The binder covered a largely helical face of a colicin D C-terminal domain-containing protein from unclassified Microcoleaceae, reaching across to neighboring strands and loops. The target sequence may represent just one domain.

Target: MNFRKKSTPKKSKIIKSGKKCITKSGKKSRKHIKQSIKKRIYFQNKQLQEKFKHASDFGIQESWSLQNLTKFQIAIENHLQSSTTKVRRGTFRRMPVVHYFDPQTALNVFSDDKGYFISGWKLKENQLKAIIDTGNIGGG

Starting minibinder, 93 residues: QPPPPPSSSSILNMIIMALTSLIEMLKENPNMTPSQIARTIRILLQMLLNEQQNHHHHYHHHHHYDDDDDDDADDDDARRRRLRRRRRRRRRQ

Predicted starting complex, target first:
């Protein structure tokens, strides 16, 4: 796919003055701007295994297995990509975290400030309100 | 230092386990797209490879040790009990 080429090479290949390529960009909108980058977190197996106790909140009702741990990570990634999931900096037990929460499902996943997965579960009403109001849960 | 590479039979076993797991997941969701399958395979292999590395590197903690950070954080009743647990943790640190 020719990112900016459409208007480009056929002609004045040197017309870089932010012209033609931009119009082409406007109609095809490069998915390369992928806001997905802003919602990317990183998983370590040990941490994901320890938090598998919350997997049923994410729709994985089966017991622990390699397949179900994989489904758990996939479900968390799908949550992060959901258009209704919001991002808020806050705390968990006074540790700085980034919450990725969805008010429609009440699901929350949070990472540390370096983007590493810490935990996630379906929030109770007071937890959801606390994240919305202050961003702080767990005594912080 | 990276861990030593796994042996040939260990690699084969990981591939077999990953393929077996993928087959089970496909039975549950036969409509997986190729990109979903690719993501699933990547995650399965990463988990298996990391599990072998974790067998050799138990001391690598990037996330906090304790596994009591969830439901205890929530209500007034949980807060009272958590104060005792938090004091224990602080003394460890």
């Amino acid at each position: 796919m020719n990112f900016r080429k459409k208007s480009t090479p056929k002609k004045s290949k040197i017309i870089k003055s932010g012209k033609k390529c931009i119009t082409k960009s406007g109609k095809k909108s490069r998915k390369h701007i992928k806001q997905s980058i802003k919602k990317r977190i990183y998983f370590q197996n040990k941490q994901l295994q320890e938090k598998f106790k919350h997997a049923s909140d994410f729709g994985i009702q089966e017991s622990w297995s390699l397949q179900n741990l994989t489904k758990f990570q996939i479900a968390i990634e799908n949550h992060l990509q959901s258009s209704t999931t919001k991002v808020r900096r806050g705390t968990f037990r006074r540790m700085p975290v980034v919450h990725y929460f969805d008010p429609q499902t009440a699901l929350n996943v949070f990472s540390d400030d370096k983007g590493y997965f810490i935990s996630g579960w379906k929030l109770k009403e007071n937890q959801l309100k606390a994240i919305i109001d202050t961003g702080n849960i767990g005594g912080g | 230092q990276p861990p030593p590479p796994p042996s040939s039979s260990s690699i084969l076993n990981m591939i077999i386990m990953a393929l077996t797991s993928l087959i089970e997941m496909l039975k549950e969701n036969p409509n997986m797209t190729p990109s979903q399958i690719a993501r699933t395979i990547r995650i399965l292999l990463q988990m298996l490879l990391n599990e072998q590395q974790n067998h050799h590197h138990h001391y690598h903690h990037h996330h906090h040790y304790d596994d009591d950070d969830d439901d205890d954080a929530d209500d007034d009743d949980a807060r009272r009990r958590r104060l005792r647990r938090r004091r224990r943790r602080r003394r460890r640190q």

The binder's first helix lay against target Q67, T70 and K71, while its second stretched from target N45, past L66, to E77 and N78. A histidine- and aspartate-rich binder loop met target K51, K53 and R93. All structures and binding outcomes here were computed, not measured. Each candidate carried changes to the best binder so far, called the template, and was compared with it.

## Candidate 1

H63Y and D75T, both in the long loop, left predicted stability about the same. H63 had hydrogen-bonded to target Q44 and rested against Q47 and Y116, whereas tyrosine only grazed E50. Threonine lost a faint contact with target N126. A new salt bridge from binder D72 to target R93 may have compensated. The template was kept.

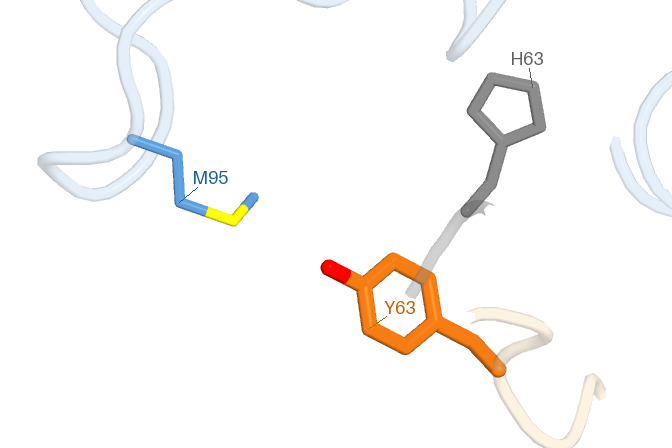
H63Y near target M95, with the old binder overlaid on the new pose, the old side chain gray, the new one orange and target residues blue. Here and below, any dashes link polar atoms that lie close in one sampled model; the text goes by what most predictions agree on, which may be fewer bonds.

## Candidate 2

Pairing H63Y with R82Y also came out level in the prediction. Tyrosine 63 made no lasting contact, and position 82, in the third helix, made none before or after. Binder D69 gained a salt bridge to target R93, and binder A73 settled against target W121, suggesting that the loop had interchangeable footholds.

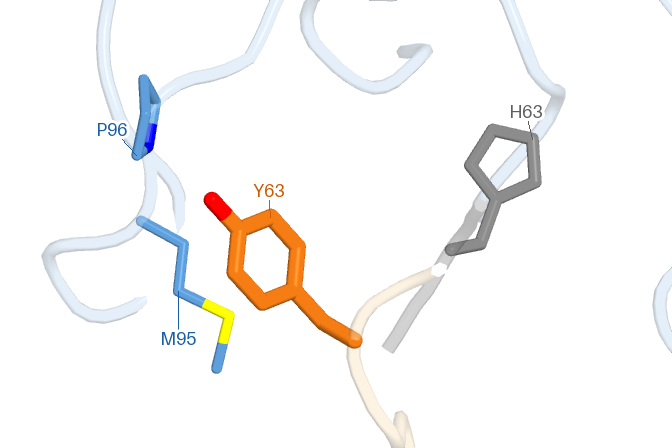
H63Y with target M95 and P96, the old binder overlaid on the new pose.

## Candidate 3

M17E, H63Y and R82Y together made no appreciable predicted difference. In the first helix, glutamate rested against target L66, which methionine had only brushed, while neither tyrosine engaged the target. The closer contact brought no evident benefit, and the template stayed.

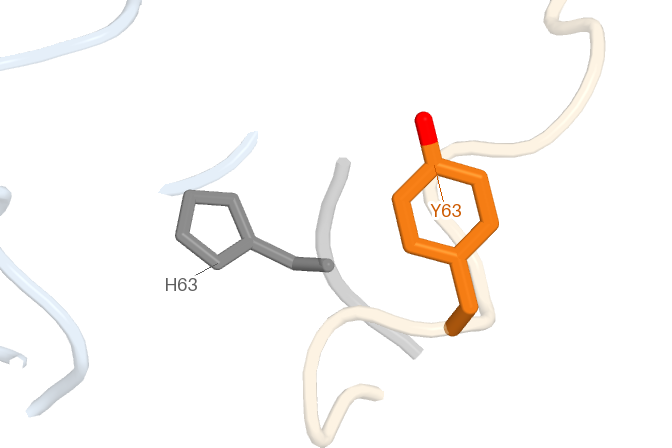
H63Y, the old binder overlaid on the new pose, with no target residue near enough to draw.

## Candidate 4

The prediction was essentially unmoved by D69N and R86K. Neutral asparagine gave up the loop aspartate's salt bridge to target K51 and its packing against F92, and the binder shifted. Position 86 in the third helix stayed out of contact. That salt bridge appeared dispensable.

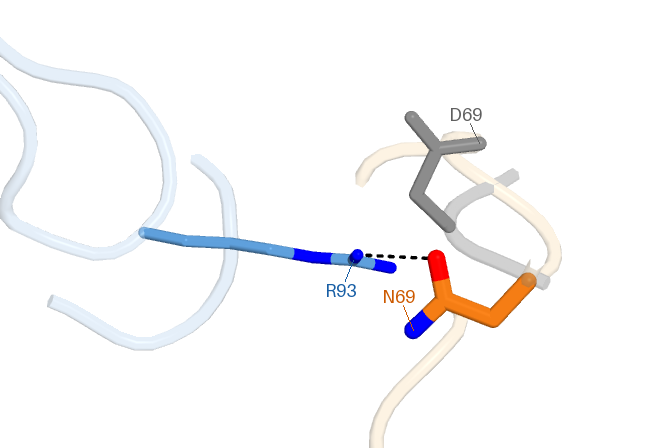
D69N beside target R93, the old binder overlaid on the new pose.

## Candidate 5

E24R, E28F and R89H were predicted to destabilize the complex severely, leaving no reliable binding arrangement. In the first helix, E24 had grazed target Q67, and E28 had paired with K71 despite lying near acidic E62. Position 89 had been out of contact. Removing that salt bridge while adding positive charge nearby was a plausible cause.

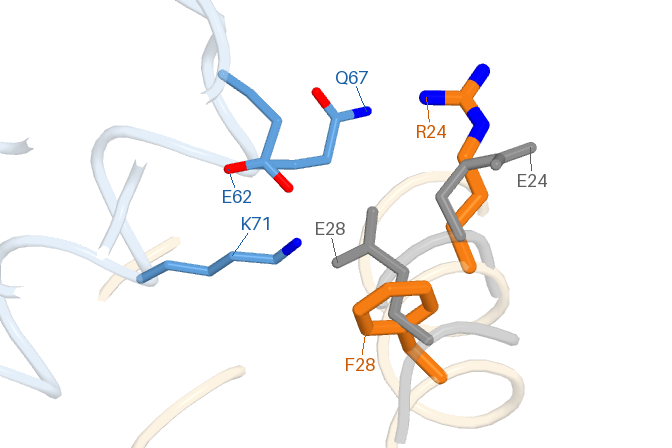
E28F and E24R with target E62, Q67 and K71.

## Candidate 6

With L48I, D70A and R90Y, the candidate finished even with the template in the prediction. Alanine surrendered the loop's salt bridges to target K51 and K53 and a hydrogen bond to S119, and the binder repositioned. Isoleucine, in the second helix, lost a slight contact with target L66; position 90 touched nothing steadily. Even a well-connected loop aspartate seemed replaceable.

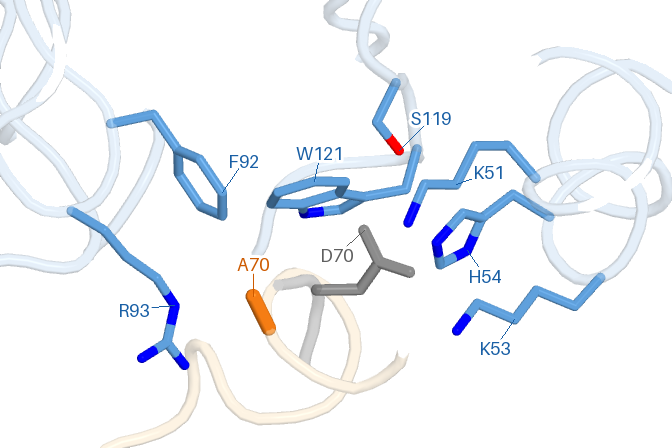
D70A among target K51, K53, H54, F92, R93, S119 and W121.

## Candidate 7

N50L and N54R, in the second helix, came out behind in the prediction. N50 had rested against target N45, while N54 had no stable partner. Leucine cannot hydrogen-bond through its side chain and may have suited this polar spot poorly, but the candidate could not be placed confidently, and arginine could also have contributed.

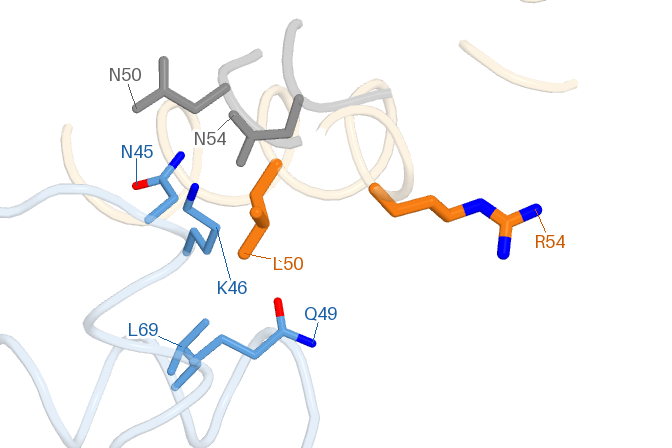
N50L and N54R near target N45, K46, Q49 and L69.

## Candidate 8

A large predicted destabilization followed R39I, D70A and D75E, and no dependable placement emerged. R39, in the second helix, had formed a salt bridge with target E77 and a hydrogen bond with N78, neither available to isoleucine. Since D70A had been tolerated in candidate 6 and D75 only skimmed target N126, losing the arginine was the likeliest explanation.

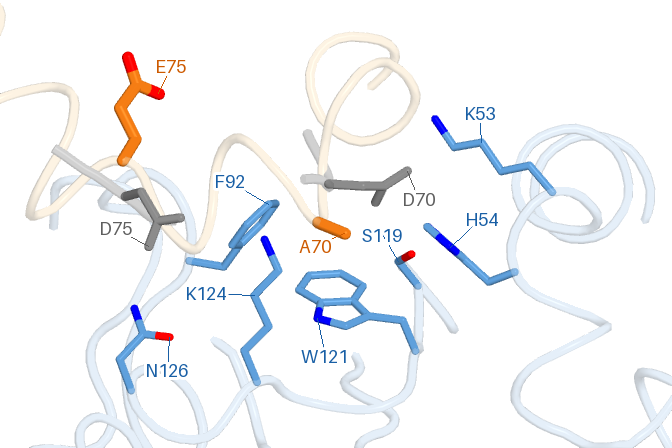
D70A and D75E with target K53, H54, F92, S119, W121, K124 and N126.

## Candidate 9

D67E and D74T neither stabilized nor destabilized the modelled complex appreciably. Position 67 traded a glancing contact with target E50 for one with R93. Position 74, formerly brushing target K124, N126 and Q127, brushed only N126. These loop residues apparently had little to lose, and the template stood.

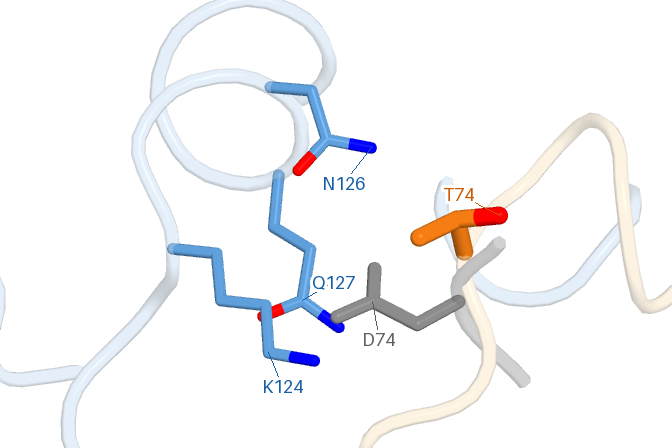
D74T near target K124, N126 and Q127.

## Candidate 10

M25W, E51Y and D70M were predicted to destabilize the complex, and its geometry became uncertain. Flexible M25, in the first helix, had fitted against target Q67, T70 and K71, where a rigid tryptophan may have been too bulky. However, E51's light contacts with target N45 and Q49 and D70's salt bridges were also at stake.

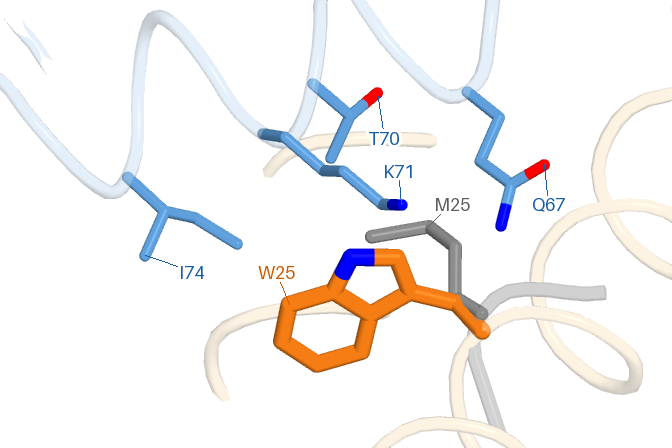
M25W with target Q67, T70, K71 and I74.

## Candidate 11

E24N, L48I and A73L came out ahead in the prediction and became the template. Asparagine hydrogen-bonded to target Q67, which glutamate had merely grazed, and binder E28 bonded to Q67 too as the binder shifted. Isoleucine had no steady contact, leucine 73 only skimmed target R93 and Q127, and binder M47 lost target Q73. The hydrogen bonds offered the likeliest explanation, though no change was tested alone.

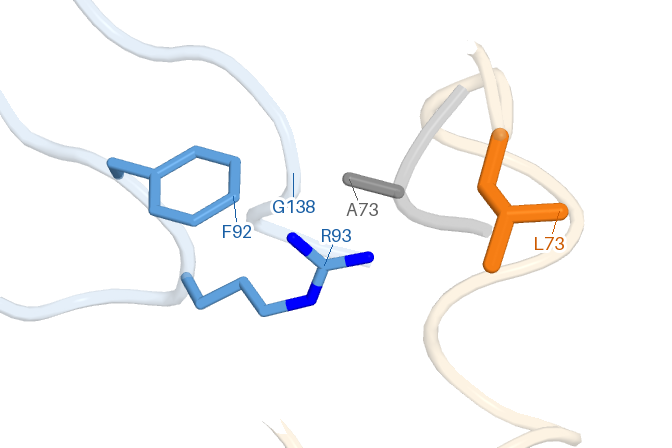
A73L near target F92, R93 and G138.

## Candidate 12

P2Q, A18N and S21N fell far behind the new template in the prediction, with no trustworthy placement. Position 2 had been out of contact, but the first helix had presented A18 close to target L66 and S21 against Q67. Enlarging these two small residues may have crowded the meeting of the helices.

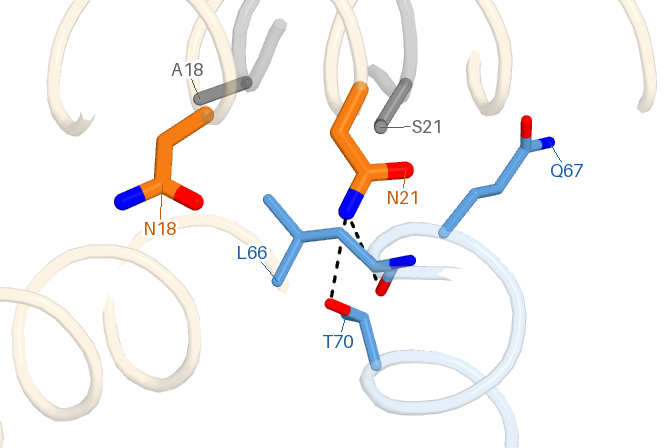
S21N and A18N facing target L66, Q67 and T70.

## Candidate 13

A18D, D74E and D75F were predicted to destabilize the complex greatly. Aspartate pressed against hydrophobic target L66 and the binder moved, losing the contacts of S21 and N24 with target Q67 and of M25 with T70. Glutamate 74 only grazed target K124, and phenylalanine found no partner. As in candidate 12, a larger polar residue at 18 may have dislodged the first helix.

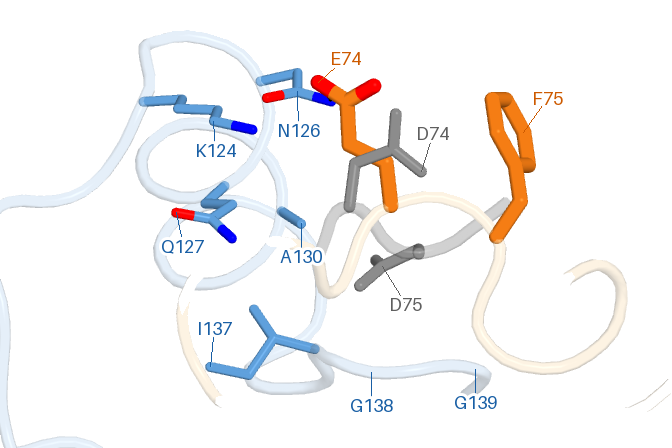
D74E and D75F with target K124, N126, Q127, A130, I137, G138 and G139.

## Candidate 14

The prediction put E28R, M47D and R79H far behind, without a credible arrangement. E28 had bonded to target Q67 and K71, and arginine would be expected to repel the lysine. M47, in the second helix, had nestled among target N45, L66, L69 and T70, an unpromising place for a short, charged aspartate. Either could account for the loss, whereas R79 had been out of contact.

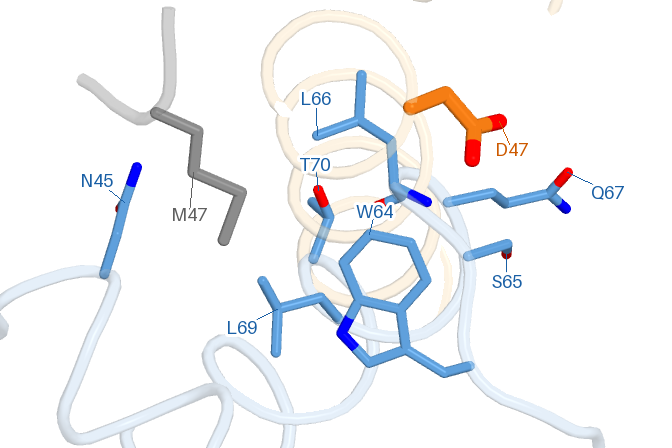
M47D, overlaid on the earlier design's pose, with target N45, W64, S65, L66, Q67, L69 and T70.

## Candidate 15

M17E and Q52I were predicted to stabilize the complex, and both were carried forward. Glutamate again lay against target L66, perhaps through its methylene groups, while position 52 in the second helix stayed out of contact. The binder shifted, and M47 left target T70. Because M17E had brought no gain in candidate 3, the contacts did not readily explain this result.

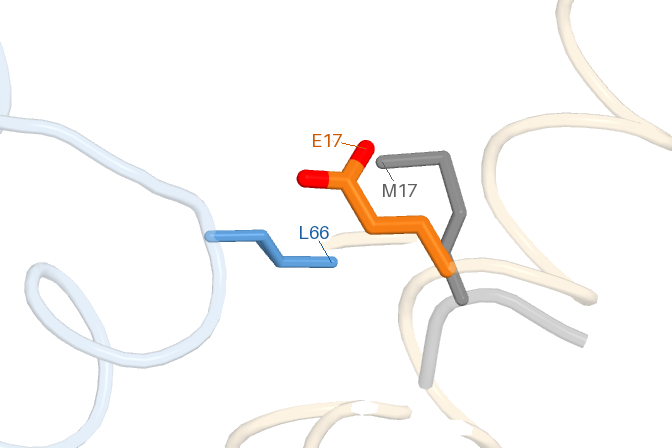
M17E beside target L66.

## Candidate 16

H56Y and H63Y produced a predicted tie, so the template remained. Neither histidine had a lasting contact in this template. Tyrosine 56 made none either, but tyrosine 63 hydrogen-bonded to target D112 and lay against I118, while binder P3 met target W64. These peripheral additions appeared to count for little.

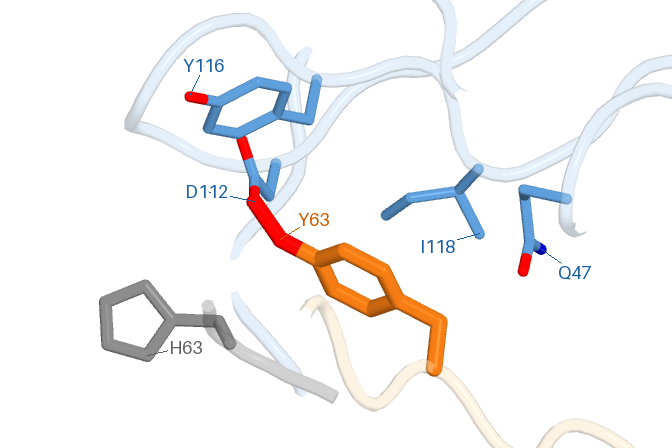
H63Y with target Q47, D112, Y116 and I118, the old binder overlaid on the new pose.

## What the predictions favored

Candidate 15 was the best overall, carrying M17E, E24N, L48I, Q52I and A73L. It came out far ahead of the start in the prediction, with a confidently modelled interface.

Final binder: QPPPPPSSSSILNMIIEALTSLINMLKENPNMTPSQIARTIRILLQMILNEIQNHHHHYHHHHHYDDDDDDDLDDDDARRRRLRRRRRRRRRQ

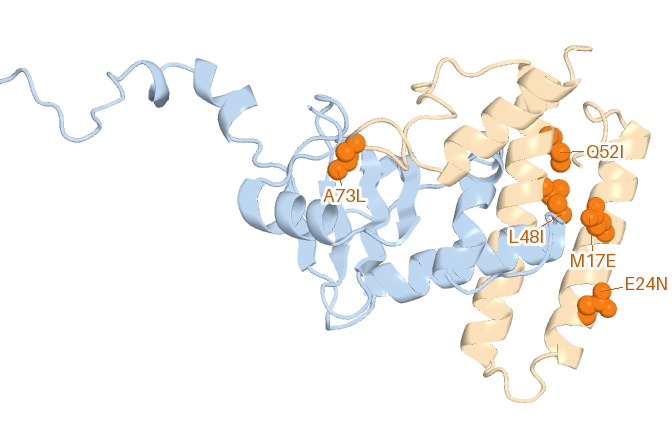
The final complex, target pale blue and binder pale orange, with side chains that differ from the start as orange spheres.

The predictions favored two binder helices gripping the target from L66 to N78. In the first, they preferred small residues at 18 and 21, flexible M25, N24 hydrogen-bonded to target Q67, and acidic E28 bridging Q67 and K71. Glutamate suited position 17, beside target L66.

In the second, they favored hydrophobic I43, L44 and M47 over target L66, L69, T70 and I74, flanked by polar partners: R39 and R42 for target E77, and N50 for target N45. Positions 42 to 44 were never varied, so their support came from contacts alone. The long loop accepted many changes, and the third helix showed no steady contacts.

Since changes came in groups, the cautions remained inferences: avoid larger polar residues at 18 and 21, bulk at 25, charge at 47, and loss of the acid at 28, the arginine at 39 or the amide at 50.